# A minibinder for a Streptomyces carrier domain-containing protein

The target is a carrier domain-containing protein from Streptomyces.

Target sequence: MSDKDLGLDDLVQLVAEVIGGASVTADDNFFDLGGDSLHAAQLALLLDERWDQSVDVMVILTADSIREMYTEIVEGRADSFTPALN

Starting binder sequence: SKPMAVLGVFRLIDDARGAKSADDAVKIYNKVKDVIRKNLSKKEADRILKKVEKVFNATIDEIKDMEKKGAPAKEIPKVIIRAILQATQIVANN

Here is the predicted structure of the unmutated complex.
């Protein structure tokens, strides 16, 4: 069971697992790494299953880098009934 | 079948990566229509295509505006991917 909070390095590792690559960095583009639409769907499922992180697959498909993908995921994570702290 | 239509439309995201123009979006929209017609009854396909047509007409108009304004080329695939995901959802939910 993973921690509840997804980190950037966790996302990089998960992308590497899904695509089957050994050399994935936060600055890489998902499609340039050989990711396709099915890999994106798999990544979204794993984020939900392992990290309890509901992610719009649009975020995965359109982010310019894994770092940008992470930023968009954490921004969406803040959308709740308690927005007052920001 | 509906699952085959959903998957078939979703996979067209892979074609959108190379899109550079409103004409490319039209070609992708034609493929979306073909997948829907091939995998669903005429009645289901006609109902779904009415909704999908609105999405793609709006998307093509948006791309034409982006071309006129000199938007970065990398933004065109993103807009088409959004349209394909909307179409996938329409097929799945109808």
């Amino acid at each position: 069971m993973s921690d509840k909070d997804l980190g950037l390095d966790d996302l990089v590792q998960l992308v590497a697992e899904v695509i089957g690559g050994a050399s994935v960095t936060a600055d890489d583009n998902f499609f340039d790494l050989g990711g396709d639409s099915l890999h994106a769907a798999q990544l979204a499922l794993l984020l939900d299953e392992r990290w309890d992180q509901s992610v719009d697959v649009m975020v995965i498909l359109t982010a310019d880098s894994i770092r940008e993908m992470y930023t968009e995921i954490v921004e969406g994570r803040a959308d709740s009934f308690t927005p007052a702290l920001n | 079948s509906k699952p085959m239509a959903v998957l078939g439309v979703f996979r067209l995201i892979d074609d959108a990566r190379g899109a550079k123009s409103a004409d490319d979006a039209v070609k992708i929209y034609n493929k979306v229509k073909d997948v829907i017609r091939k995998n669903l009854s005429k009645k289901e396909a006609d109902r779904i295509l009415k909704k999908v047509e609105k999405v793609f007409n709006a998307t093509i108009d948006e791309i034409k505006d982006m071309e006129k304004k000199g938007a970065p080329a990398k933004e065109i695939p993103k807009v088409i991917i959004r349209a394909i995901l909307q179409a996938t959802q329409i097929v799945a939910n109808n």

All structures and outcomes here are computed predictions, and none has been checked by experiment.

## The first helix and the surface around target S37

The first mutant is I13M, in the binder's first helix, where the isoleucine packs against the target's S37 and L61. Compared with the starting design, our initial reference, the swap is predicted to be damaging. Methionine keeps L61 but lets go of S37, and the binder's L85 also slips off L61. A stiff, branched side chain probably fills this space better than a long, flexible one.

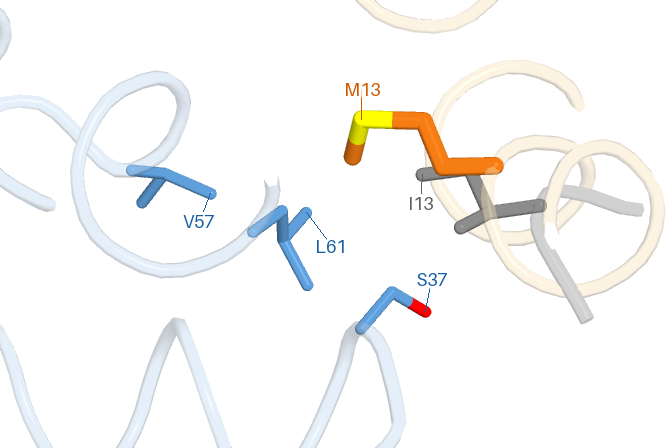
Binder swap I13M beside target S37, V57 and L61, with the old side chain gray, the new one orange and target residues blue, as in all the close-ups. The close-ups each come from a single predicted structure, whose polar contacts are dashed; the text goes by what most predictions agree on, which may be fewer bonds.

F10S + L85I changes both contacting helices. F10, in the first, lies against target S37 and A41, while L85, in the fourth, covers target V57, M58 and L61. The modelled interface deteriorates severely, leaving no reliable placement for the binder. Trading a large ring for a small polar group is the obvious suspect, but the swaps are not tested separately.

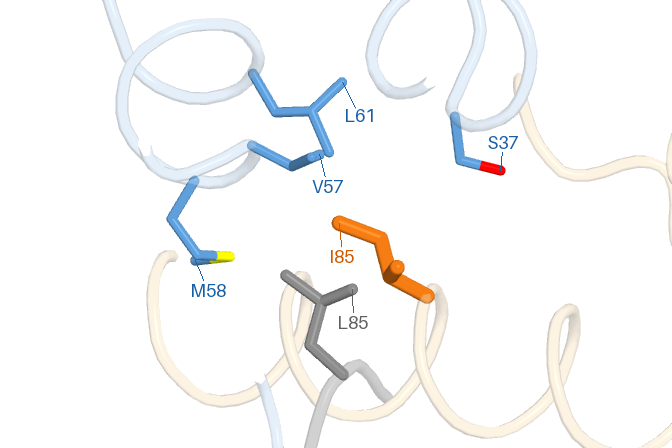
Binder swap L85I with target S37, V57, M58 and L61.

Next comes L7V + R11Y + R17F, all in the first helix. L7 only grazes target L38, R11 hydrogen-bonds to target S37 and rests on L38, and R17 lies against target F31. The combination is predicted to be very damaging. The binder has no convincing position, so the new side chains cannot be judged individually.

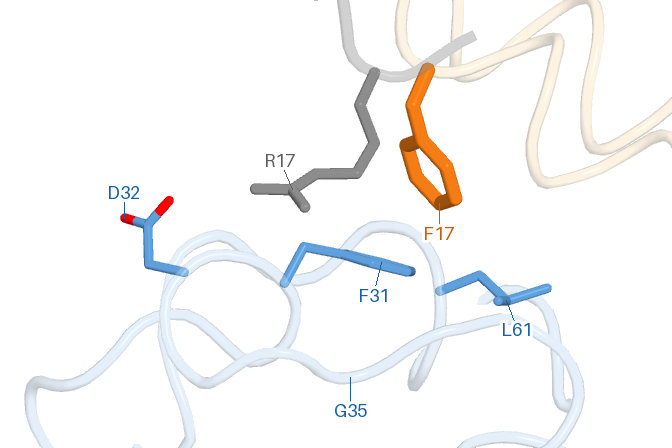
Binder swap R17F with target F31, D32, G35 and L61.

R11Y alone again replaces the arginine that meets target S37 and L38. The modelled interface deteriorates, though less than with the triple swap. Tyrosine merely brushes those residues and the hydrogen bond is gone, which suggests that a rigid ring cannot follow this surface as a flexible chain can. L7V, R17F or both presumably add to the previous loss. The starting design remains the reference.

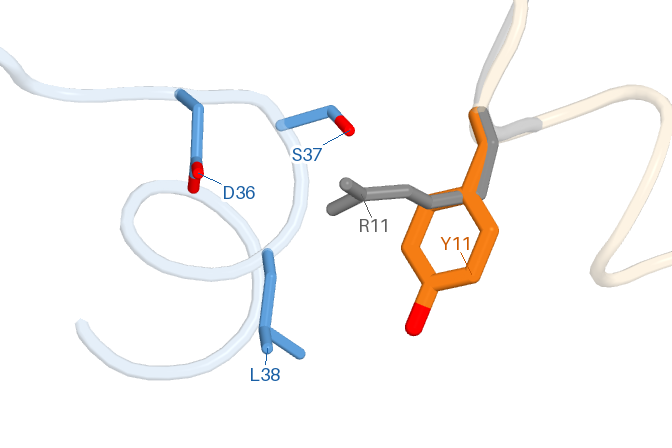
Binder swap R11Y with target D36, S37 and L38.

F10W + K54D enlarges the ring on target S37 and A41 and reverses a charge in the binder's third helix, where K54 has no lasting contact with the target. This mutant is predicted to be advantageous and becomes the reference. W10 keeps the old packing, extends to target V57 and hydrogen-bonds to the backbone of S37. The binder's R11 also gains a salt bridge to target D36, while D54 stays clear of the target. Tryptophan's broader ring and its NH donor are a plausible explanation, although the gain belongs to the pair.

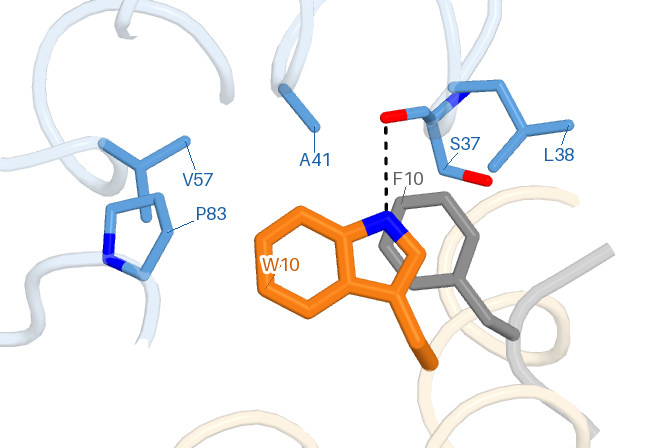
Binder swap F10W with target S37, L38, A41, V57 and P83.

On that background comes R11K + K27E + I28M. R11 now pairs with target D36, hydrogen-bonds to S37 and packs on L38, whereas K27 and I28, in the binder's second helix, make no persistent target contact. The modelled interface improves, and all three swaps are carried forward. K11 retains only the packing on L38, and E27 and M28 remain out of contact, so the contacts do not explain the gain. Arginine's polar interactions appear dispensable here, and a flexible chain lying along L38 may be enough.

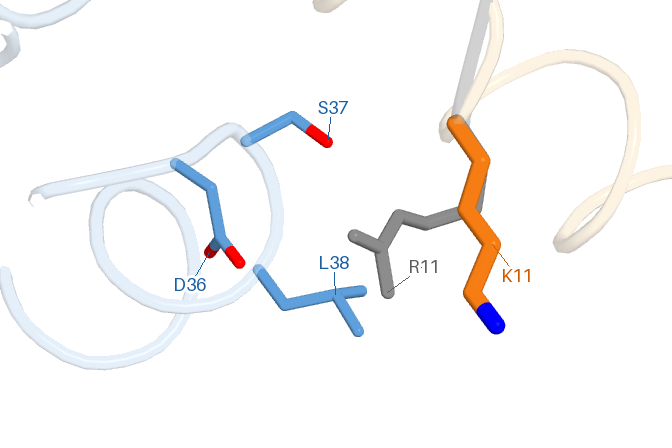
Binder swap R11K with target D36, S37 and L38.

## The fourth helix and target M58, L61 and T62

R17I + I81K + R82K alters the arginine on target F31 together with two residues of the fourth helix: I81, which packs on target M58 and L61, and R82, which lies on M58. The modelled interface deteriorates sharply. I17 still touches F31 and K82 still touches M58. K81 keeps L61 and hydrogen-bonds to its backbone, but gives up M58. Elsewhere in the binder, L85 loses L61 and D14 comes up against target D36. Putting a charge into a hydrophobic patch seems the likeliest cost, though any of the swaps could contribute.

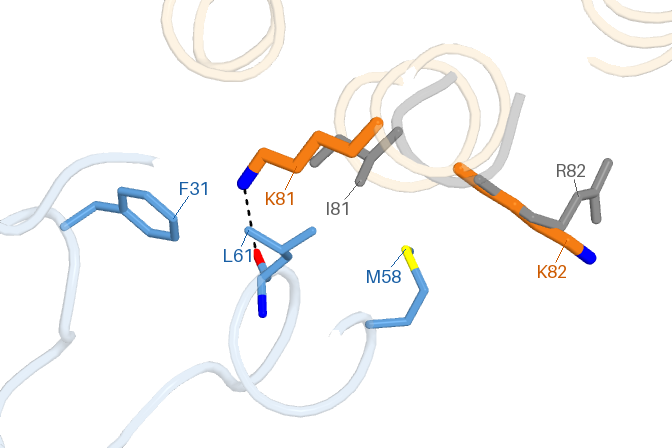
Binder swaps I81K + R82K with target F31, M58 and L61.

L85V shortens the leucine that spans target V57, M58 and L61. The swap is predicted to be advantageous, and this mutant takes over as the reference. Valine touches only M58, so the better design has less contact at this position. Perhaps the smaller side chain lets its neighbours settle more comfortably against the target, but the contacts alone do not establish that.

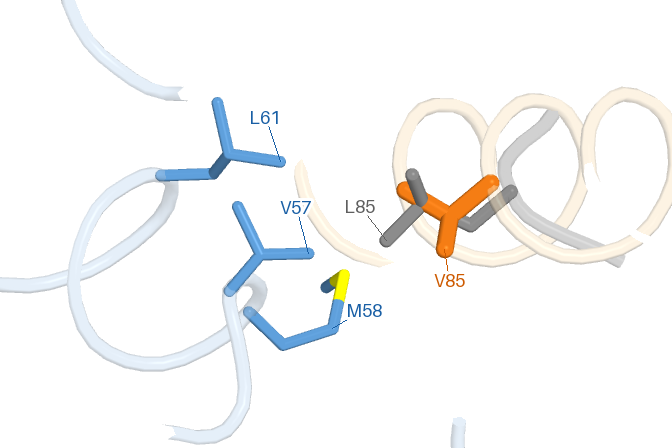
Binder swap L85V with target V57, M58 and L61.

In K11E + K78R + Q89I, the residues replaced are the lysine on target L38, a fourth-helix lysine packing on target T62, and a glutamine further along that helix with no stable target contact. Together the swaps are predicted to be highly damaging, and no trustworthy complex emerges. E11 would bring a negative charge near target D36, a reasonable suspect, but the other swaps cannot be cleared.

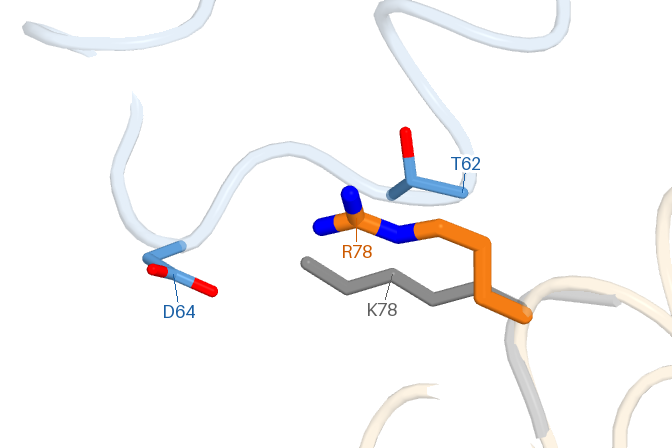
Binder swap K78R, overlaid on the earlier design's pose, with target T62 and D64.

## The outer helices and the edge at target D64

N30D adds a negative charge to the binder's second helix, where the asparagine has no regular partner on the target. It is predicted to be tolerated, with essentially no change, and the reference stands. The aspartate finds no partner either, and is probably too distant to matter.

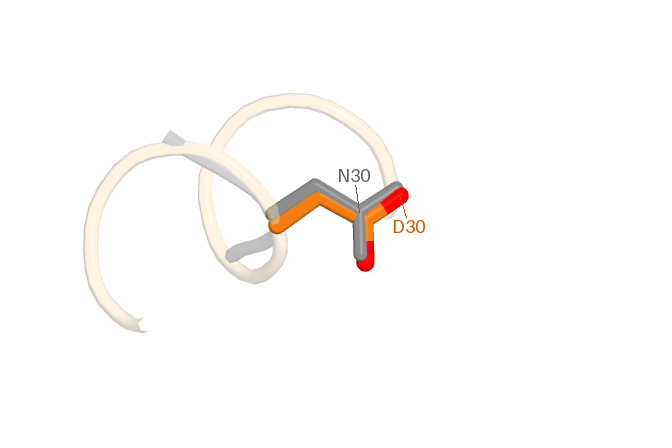
Binder swap N30D, with no target residue near enough to draw.

N30D + I63V + A71V combines that swap with one in the third helix and one in a loop, none of the original residues being in sustained contact with the target. The modelled interface is about as good as before, and the swaps are not kept. The replacements also stay off the target, consistent with some latitude in the supporting scaffold.

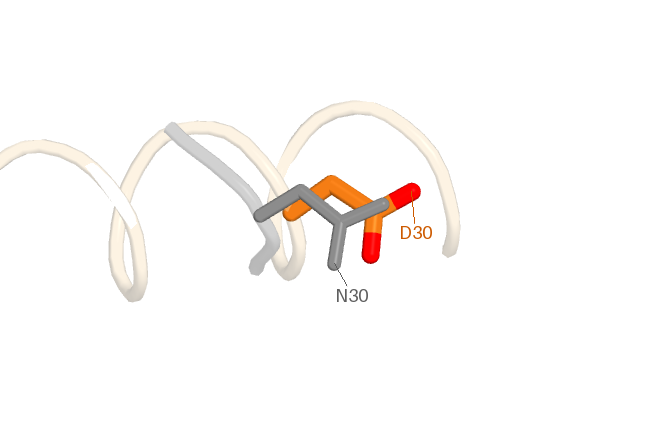
Binder swap N30D from the triple mutant, with no target residue within drawing range.

K78E reverses the charge of the lysine on target T62, which in the starting design also forms a salt bridge with target D64. The modelled interface deteriorates drastically, and the binder can no longer be placed with confidence. This time a single swap is responsible. Although the reference lacks that salt bridge, D64 is still nearby and would be expected to repel a glutamate.

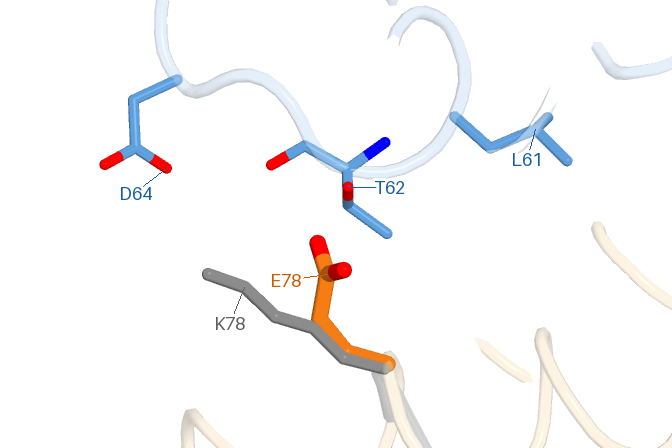
Binder swap K78E, superimposed on the earlier design's pose, with target L61, T62 and D64.

Q89E puts a glutamate further along the same helix, replacing a glutamine that does not consistently reach the target. This swap is predicted to be tolerated, bringing no real change, and is not adopted. E89 makes no steady contact either, which suggests that the cost of an acidic residue depends on its immediate neighbours.

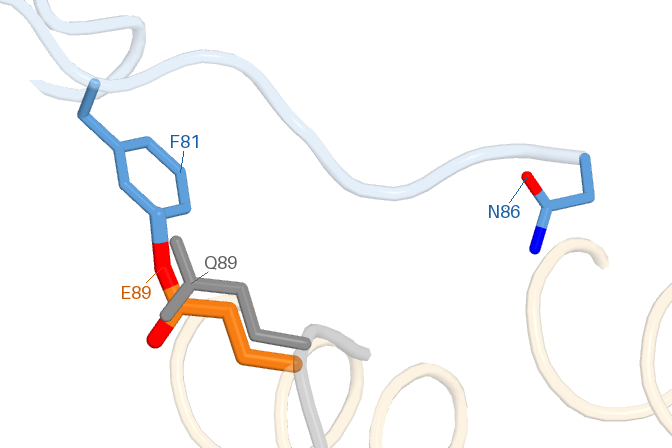
Binder swap Q89E with target F81 and N86.

K78E + Q89K reverses the charge beside target T62 while placing a lysine at the non-contacting position 89. The pair is predicted to be severely damaging, with no dependable binding position. As with K78E alone, repulsion from target D64 is a likely cause, and a positive charge further along the helix does not compensate.

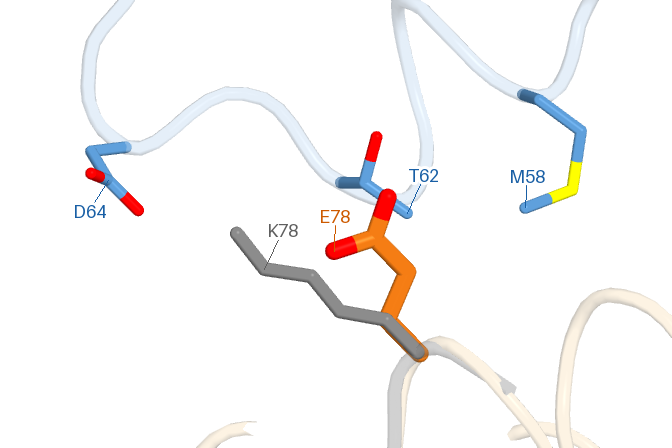
Binder swap K78E from the double mutant, set on the earlier design's pose, with target M58, T62 and D64.

## The first helix beside target F31

R17G removes the binder side chain that lies against target F31. The modelled interface deteriorates. Glycine has no lasting target contact, and although the binder's K78 regains its salt bridge to target D64, that does not make up the difference. Both the lost packing on the ring and glycine's tendency to loosen a helix could be at work.

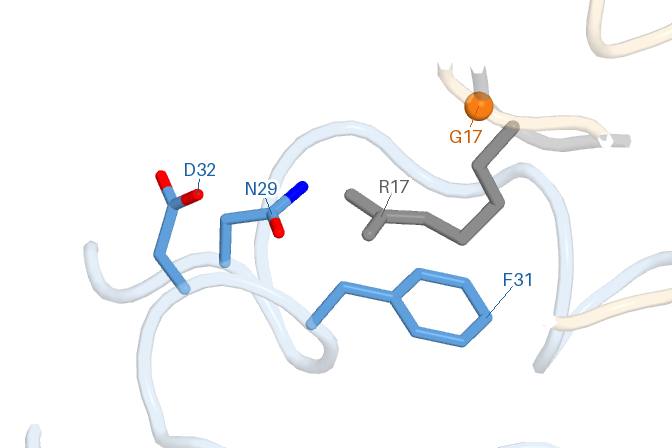
Binder swap R17G with target N29, F31 and D32.

D14E + R17V + R82E changes the arginines on target F31 and M58, along with an aspartate in the first helix. That aspartate packs on target S37 and hydrogen-bonds to its side chain and backbone, despite sitting near the like-charged D36. The mutant is predicted to be very damaging and yields no credible pose. A longer acid may spoil the geometry at S37, valine may cover F31 poorly, and E82 adds negative charge facing an acidic target, but these effects cannot be separated.

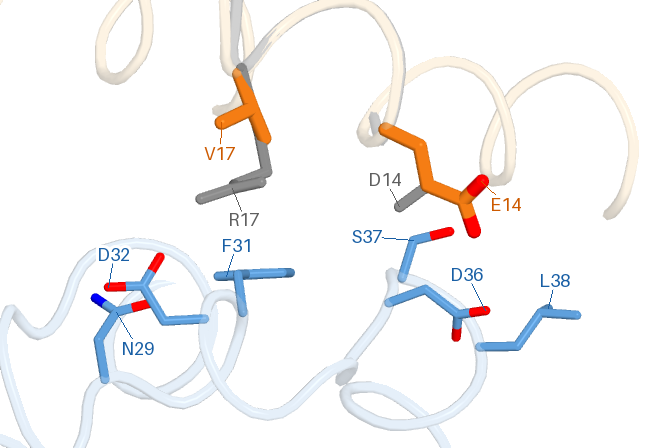
Binder swaps D14E + R17V, placed on the earlier design's pose, with target N29, F31, D32, D36, S37 and L38.

## The interface as a whole

The best design carries F10W + R11K + K27E + I28M + K54D + L85V. Its interface is modelled with confidence and is predicted to be far better than the starting one.

Final binder sequence: SKPMAVLGVWKLIDDARGAKSADDAVEMYNKVKDVIRKNLSKKEADRILKKVEDVFNATIDEIKDMEKKGAPAKEIPKVIIRAIVQATQIVANN

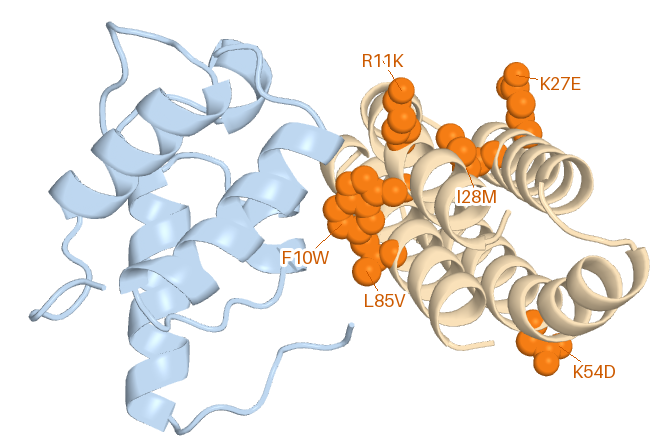
The final complex, with the target pale blue, the binder pale orange and side chains that differ from the start shown as orange spheres.

The predictions favor a binder whose first and fourth helices cover the target's S37 region and its hydrophobic V57, M58 and L61 patch. The first helix presents a large aromatic at position 10, where tryptophan bonds to the S37 backbone and, in the final model, packs on S37, A41, V57 and L61. Alongside it are a branched isoleucine at 13 and a short aspartate at 14 that hydrogen-bonds to S37. Long, flexible, basic side chains suit position 11, on L38, and position 17, on F31. The fourth helix offers a hydrophobic I81 to M58 and L61, R82 and a compact V85 to M58, and K78 to T62, near the acidic D64.

The clearest things to avoid are glutamate at binder position 78, glycine at 17, tyrosine at 11 and methionine at 13. Serine at 10, lysine at 81 and glutamate at 11, 14 or 82 are suspect, but appear only in combinations. Binder positions 30, 63, 71 and 89 accept modest changes without predicted benefit, and additional contacts or salt bridges do not by themselves make a better modelled interface.